# Tuning a minibinder against ribosomal protein cS23

The starting design is a helical minibinder of 92 residues that rests mainly its second and third helices against the strands and loops of its target, the eukaryotic small ribosomal subunit protein cS23. All structures and binding effects here are computed predictions, not experimental findings.

Target sequence: MQKFVWKVVCLENKIAICLDQQLADKTSPVTEYFFWPQSDAWDELNKLLESKPWITLSNRIFVLNILTDLINYWDEKKSFDQSDWPLLKEKFPDVVFIYIK

Starting binder: SKEEKREIIRRVIRRILREMSPEMVRLRAELLYRQLRNADEEDEPEVAAAVVVSILVDYGEEEFIKEIDEDELPEVAELLIEAFEERLEELQ

In silico complex, binder last:
Amino acid sequence: MQKFVWKVVCLENKIAICLDQQLADKTSPVTEYFFWPQSDAWDELNKLLESKPWITLSNRIFVLNILTDLINYWDEKKSFDQSDWPLLKEKFPDVVFIYIK
Amino acid sequence: SKEEKREIIRRVIRRILREMSPEMVRLRAELLYRQLRNADEEDEPEVAAAVVVSILVDYGEEEFIKEIDEDELPEVAELLIEAFEERLEELQ
């Protein structure tokens, strides 16, 4: 069973997004980091994930739907504010948010 | 002091890279170098910073991330690249 986790590094005016694969107690990077809004991260990640034959269609759709929700949230709020943690945890339970002070 | 903080950051990164398996070091370095090669020069510090903070979280050092200021990102990039180069040389 494949388990994928989005990591979101919250920077001042953008976010850096990558996908990892969880293997027991460790993670292995699947993708490099893509920056939103400076690039079309959704299209680039879709193409990258499609090119990886070991990722099933169903898993690709699942992780990309989460990415869409992340991007839409950021576009509306312009942040993933840590003070909104209860809402973020409910909306994105499987996303790891990383903040730089 | 600034020099003390730089040495602390270097030491944490070095320790983590030594905890990684050689295969994981090579994988993460390959991804980092590829992304840096493709990035514009002004984006390189942000790429390296994202990789460092991700590695810190994976290795249980998330509280240390609070010690890194945004204006330190260029220095973090230097330290990360330096540490990967050093570790890869050790693995030859």

On binder helix 2, L27, R28 and L31 gather around target P29, while R34 and Q35 meet target E32. Helix 3 lays small nonpolar side chains against target V9, Y33, F35, I98 and I100. Salt bridges flank that patch, from binder E46 to target K14 and from binder D58 to target K7. Each round mutates the working design, meaning the best one so far.

Round 1. Binder R28 rests against target P29. Before R28Y goes on the order sheet, does it hurt binding? Prediction: yes, binding suffers, and arginine stays. Tyrosine still reaches the proline, so the contacts do not explain the decline.

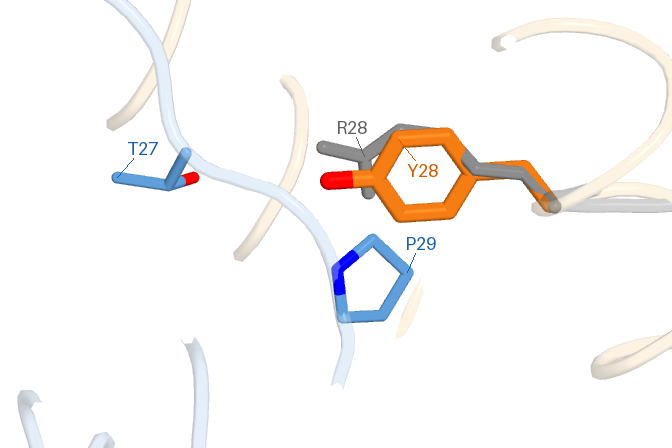
R28Y beside target T27 and P29, with the old side chain gray, the new one orange and target residues blue. Each close-up shows one of several predicted models, with close polar atoms joined by dashes; a bond that most other predictions lack is treated as absent in the text.

Round 2. Binder R28 touches target P29, binder A50 touches target Y33, and binder E67 has no steady partner. Does R28K+A50G+E67D leave binding intact? Prediction: no, it impairs binding severely and is dropped. The variant has no reliable placement on the target. Glycine may loosen helix 3 while removing a packing methyl group, but any of the three mutations could contribute.

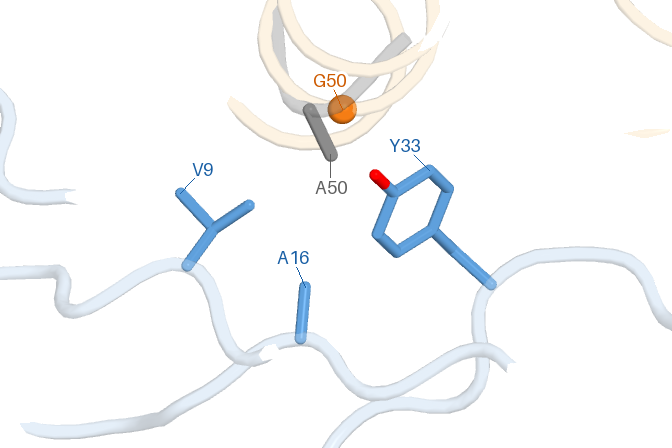
A50G with target V9, A16 and Y33.

Round 3. Binder L27 also leans on target P29. Which way does binding move with L27M? Prediction: neither way, so leucine remains. Methionine keeps the contact, apparently serving as an equivalent nonpolar surface for the proline ring.

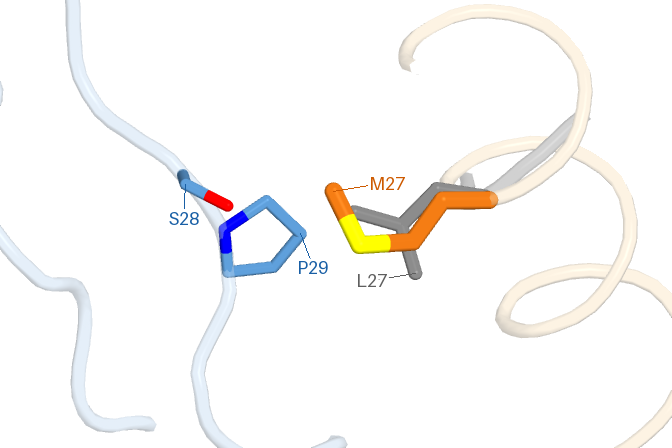
L27M with target S28 and P29.

Round 4. D69, in a binder loop, forms a salt bridge with target K101. Following D69R, how does the binder compare with the working design? Prediction: it binds comparably, and the mutation is not kept. The bridge disappears and arginine finds no lasting partner, which suggests this charge pair contributes little.

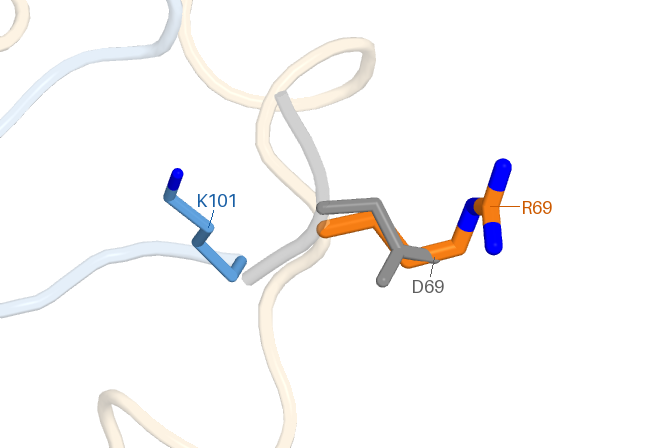
D69R with target K101.

Round 5. Binder S54 hydrogen bonds to target K7 and Y33, and binder D58 pairs with that same lysine. Binder D58 and E70 also sit near like charges, target D20 and E12 respectively. If we introduce S54Y+D58A+E70D, should we expect improvement? Prediction: no, expect a steep decline, and none is adopted. No convincing bound arrangement emerges. A bulky tyrosine may crowd the serine's site while alanine removes a salt bridge, though the effects cannot be separated.

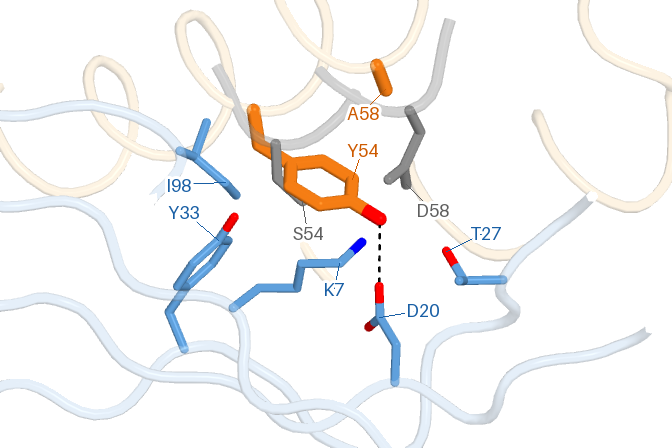
S54Y+D58A with target K7, D20, T27, Y33 and I98.

Round 6. Binder M24 lies against target S28, and binder A50 touches only target Y33. What does M24L+A50V do to binding? Prediction: it greatly enhances binding, and both mutations enter the working design. L24 shifts to target P29, while V50 reaches target V9, L11, A16, Y33 and F35. Its helix 3 neighbors E46, V51 and V53 lose some packing. The likeliest explanation is that branched valine fills a hydrophobic hollow that alanine leaves partly empty, although leucine may share the credit.

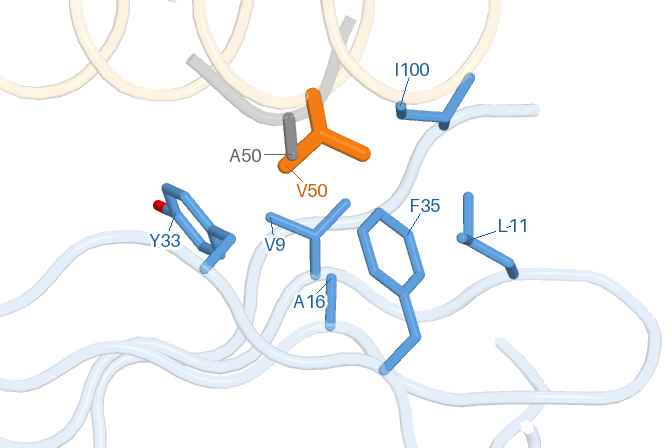
A50V with target V9, L11, A16, Y33, F35 and I100.

Round 7. Farther along helix 3, binder V57 contacts target I98. Would ordering V57Y cost us any binding? Prediction: no, it is essentially neutral, and valine stays. Tyrosine additionally reaches target V96, and binder E46 and V51 regain their lost packing. Extra contact at this end of the patch seems to bring no net benefit.

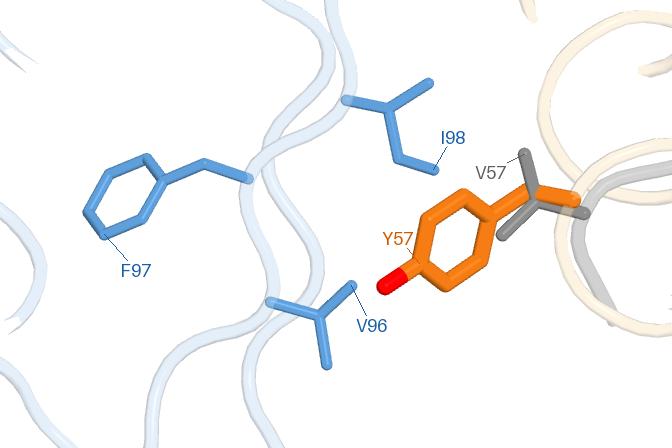
V57Y with target V96, F97 and I98.

Round 8. On helix 2, binder R28 sits against target P29, while binder N38 makes no consistent contact. Does binding survive R28L+N38R intact? Prediction: no, it is badly impaired, and the pair is discarded. L28 still touches the proline, and R38 gains a salt bridge to target E32 and packing with target F34. Binder E70 again approaches the like charge of target E12, but the contacts offer no clear reason for so large a loss.

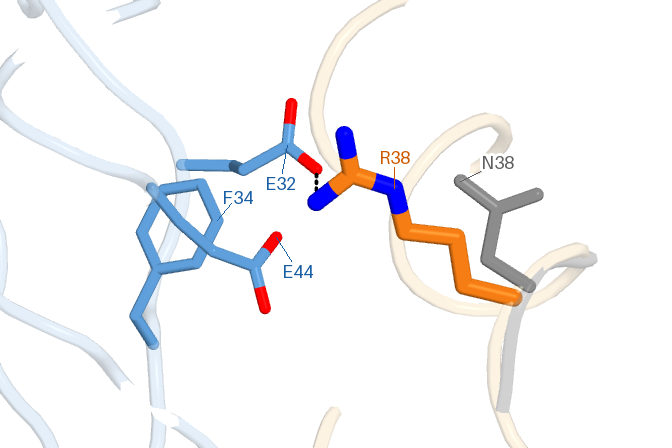
N38R with target E32, F34 and E44.

Round 9. Binder L31 has target P29 as its only partner. In which direction does L31R take binding? Prediction: upward, and the mutation is carried forward. Arginine retains the proline contact, forms a salt bridge with target D20, lies along target E32 and hydrogen bonds to the backbone of target T31. Binder R28 gains a bond to the backbone of target T27, while binder S54 loses its hydrogen bonds. Arginine probably suits this mixed surface because its stem packs while its charged tip reaches polar partners.

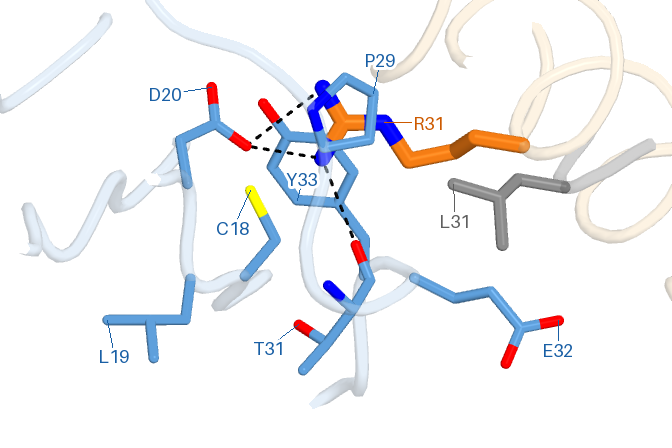
L31R with target C18, L19, D20, P29, T31, E32 and Y33.

Round 10. Binder M20 sits in a loop without a regular target contact, and binder D58 bridges to target K7. How does M20L+D58A compare with the working design? Prediction: it binds far worse and is set aside. Its position on the target becomes uncertain. Both variants containing D58A behave this way, suggesting that the bridge matters, although neither tests that mutation alone.

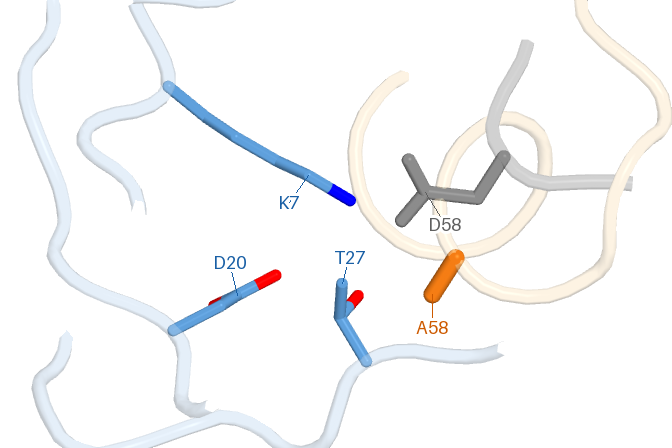
D58A with target K7, D20 and T27.

Round 11. Binder Q35 rests on target Y33 and hydrogen bonds to its backbone, while binder E70 grazes target K101. Should we expect Q35H+E70D to improve the binder? Prediction: no, expect a large decline, so neither is kept. Histidine preserves the backbone bond and touches target E32 and Y33, and D70 brushes target I100 and K101. Binder R31 rearranges its packing, and binder D43 loses a hydrogen bond to target Q38. The ring may disturb its neighbors, but E70D could also be responsible.

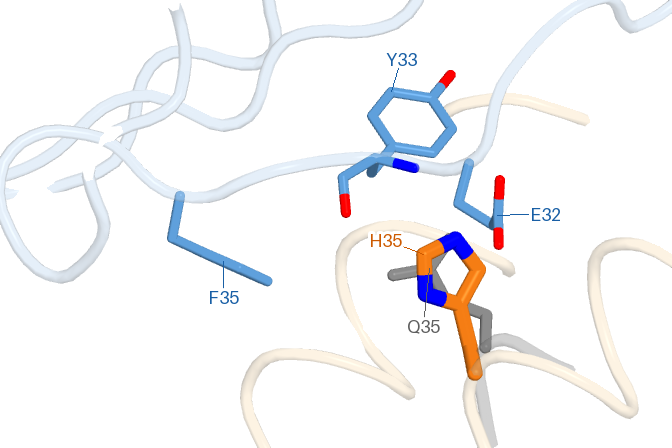
Q35H with target E32, Y33 and F35.

Round 12. Binder Q35 offers a polar amide to the backbone of target Y33. What effect does Q35L have? Prediction: it impairs binding, and glutamine stays. Leucine contacts target Y33 and F35, but its side chain cannot hydrogen bond, and binder D43 again loses its link to target Q38. Added nonpolar contact apparently does not replace these polar ones.

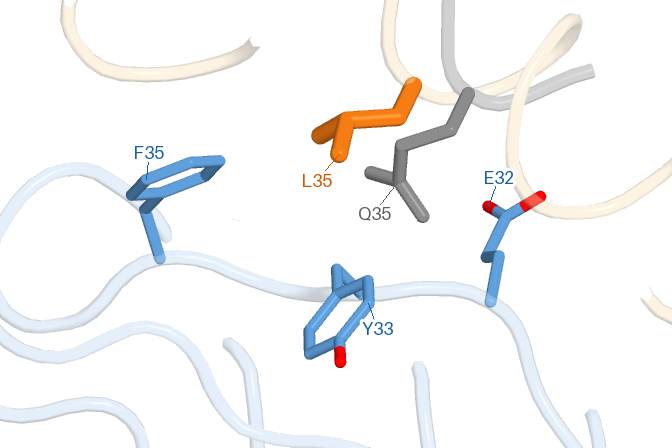
Q35L with target E32, Y33 and F35.

Round 13. Q35V puts a shorter, branched side chain in place of the same glutamine on target Y33. Before we order it, does it hurt binding? Prediction: yes, binding suffers heavily, and it is rejected. Valine touches the tyrosine without the backbone bond, and binder D43 and S54 lose contacts too. Taken together, the substitutions suggest that glutamine's shape matters along with its hydrogen bond.

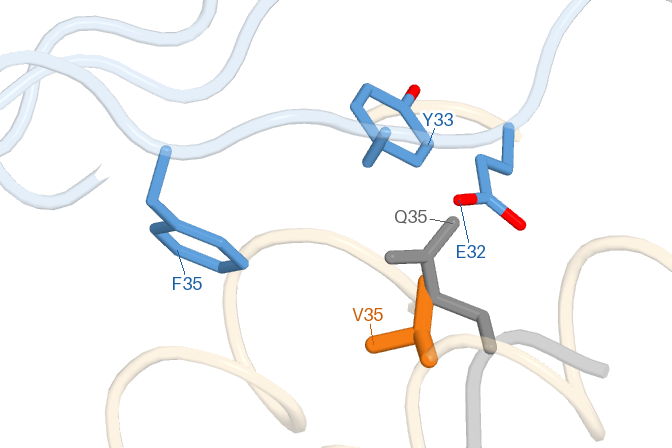
Q35V with target E32, Y33 and F35.

Round 14. Binder L27 makes a nonpolar contact with target P29. Does L27K leave binding intact? Prediction: yes, essentially untouched, and the working design keeps leucine. Lysine still meets the proline, and binder S54 recovers its hydrogen bond to target Y33. As with methionine, a stretch of nonpolar side chain seems sufficient here.

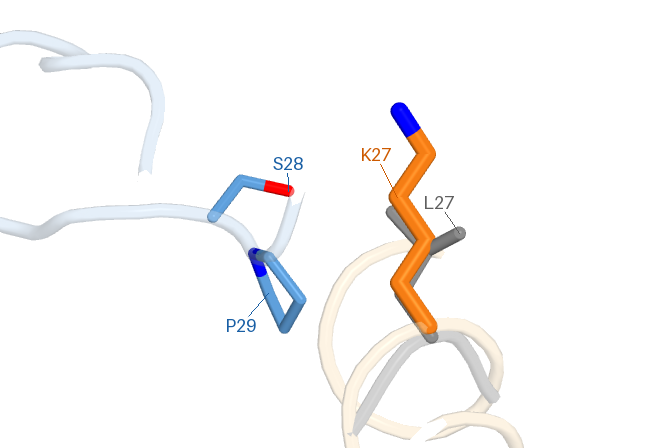
L27K with target S28 and P29.

Round 15. Binder V50 nestles among target V9, L11, A16, Y33 and F35. Which way does V50D move binding? Prediction: sharply downward, so valine remains. No dependable complex is modelled. Aspartate is close to valine in size, so the likely problem is the cost of burying a charge among hydrophobic side chains.

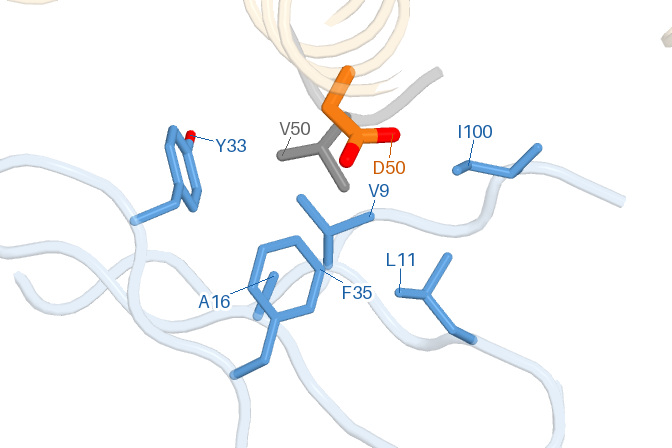
V50D laid onto the earlier design's pose, with target V9, L11, A16, Y33, F35 and I100.

Round 16. Binder E19, on helix 1, only skims target K26, while binder V51 and E67 currently have no steady partners. Following E19R+V51L+E67G, how does the binder compare? Prediction: it binds better than the working design, and all three are adopted. L51 reaches target Y33, and binder S54 trades packing on that tyrosine for a hydrogen bond. G67 lightly touches target K101, and R19 sits near the like charge of target K26. Leucine's longer reach is a plausible source of the gain, but no variant isolates it.

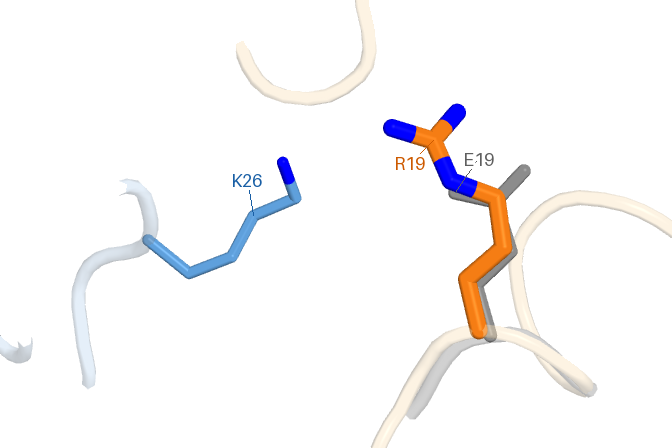
E19R with target K26.

Round 17. Binder E4 has no stable target contact. Binder R28 touches target P29, hydrogen bonds to target T27 and lies near the positive target K7. Would E4A+R28H bring an improvement? Prediction: no, expect no meaningful change, and the pair is left out. Histidine keeps only the proline contact, while binder S54 regains packing on target Y33. Relief from charge repulsion may offset the lost hydrogen bonds.

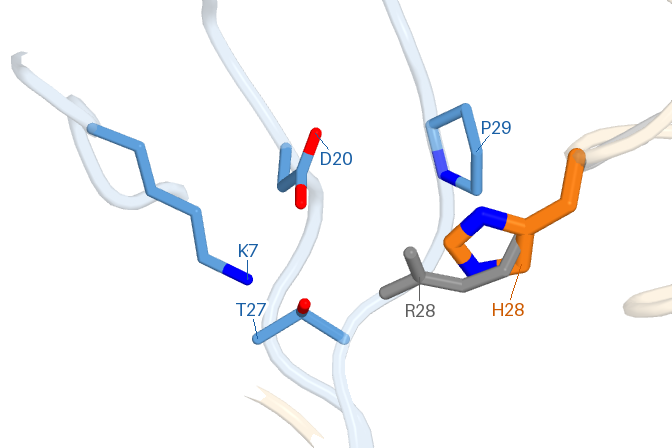
R28H with target K7, D20, T27 and P29.

The best design overall carries E19R+M24L+L31R+A50V+V51L+E67G. It is predicted to bind far better than the start, with a confidently modelled interface.

Final binder: SKEEKREIIRRVIRRILRRMSPELVRLRAERLYRQLRNADEEDEPEVAAVLVVSILVDYGEEEFIKGIDEDELPEVAELLIEAFEERLEELQ

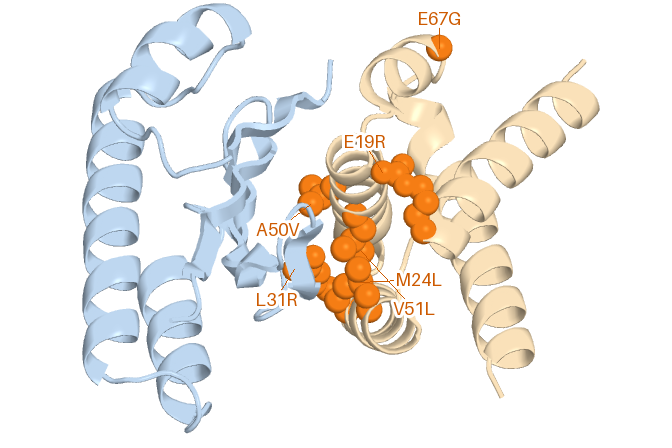
The final complex, with the target pale blue, the binder pale orange and side chains that differ from the start as orange spheres.

On binder helix 3, the predictions favor a compact hydrophobic side chain at position 50, facing target V9, L11, A16, Y33 and F35, with leucine beside it at 51. Both arrive alongside other mutations, so their individual contributions are inferred. They also favor keeping a small polar residue at binder position 54 and aspartate at 58 for target K7, again on the evidence of combined mutations.

On helix 2, the predictions favor arginine at 31, spanning target P29 and D20, and glutamine at 35 for the backbone of target Y33. Binder position 28 does well with arginine and tolerates histidine in the final setting, while positions 27, 57 and 69 accept the substitutions tried. The predicted things to avoid are a buried acid at 50, nonpolar replacements at 35, tyrosine at 28 and, less certainly, glycine at 50 or bulk at 54.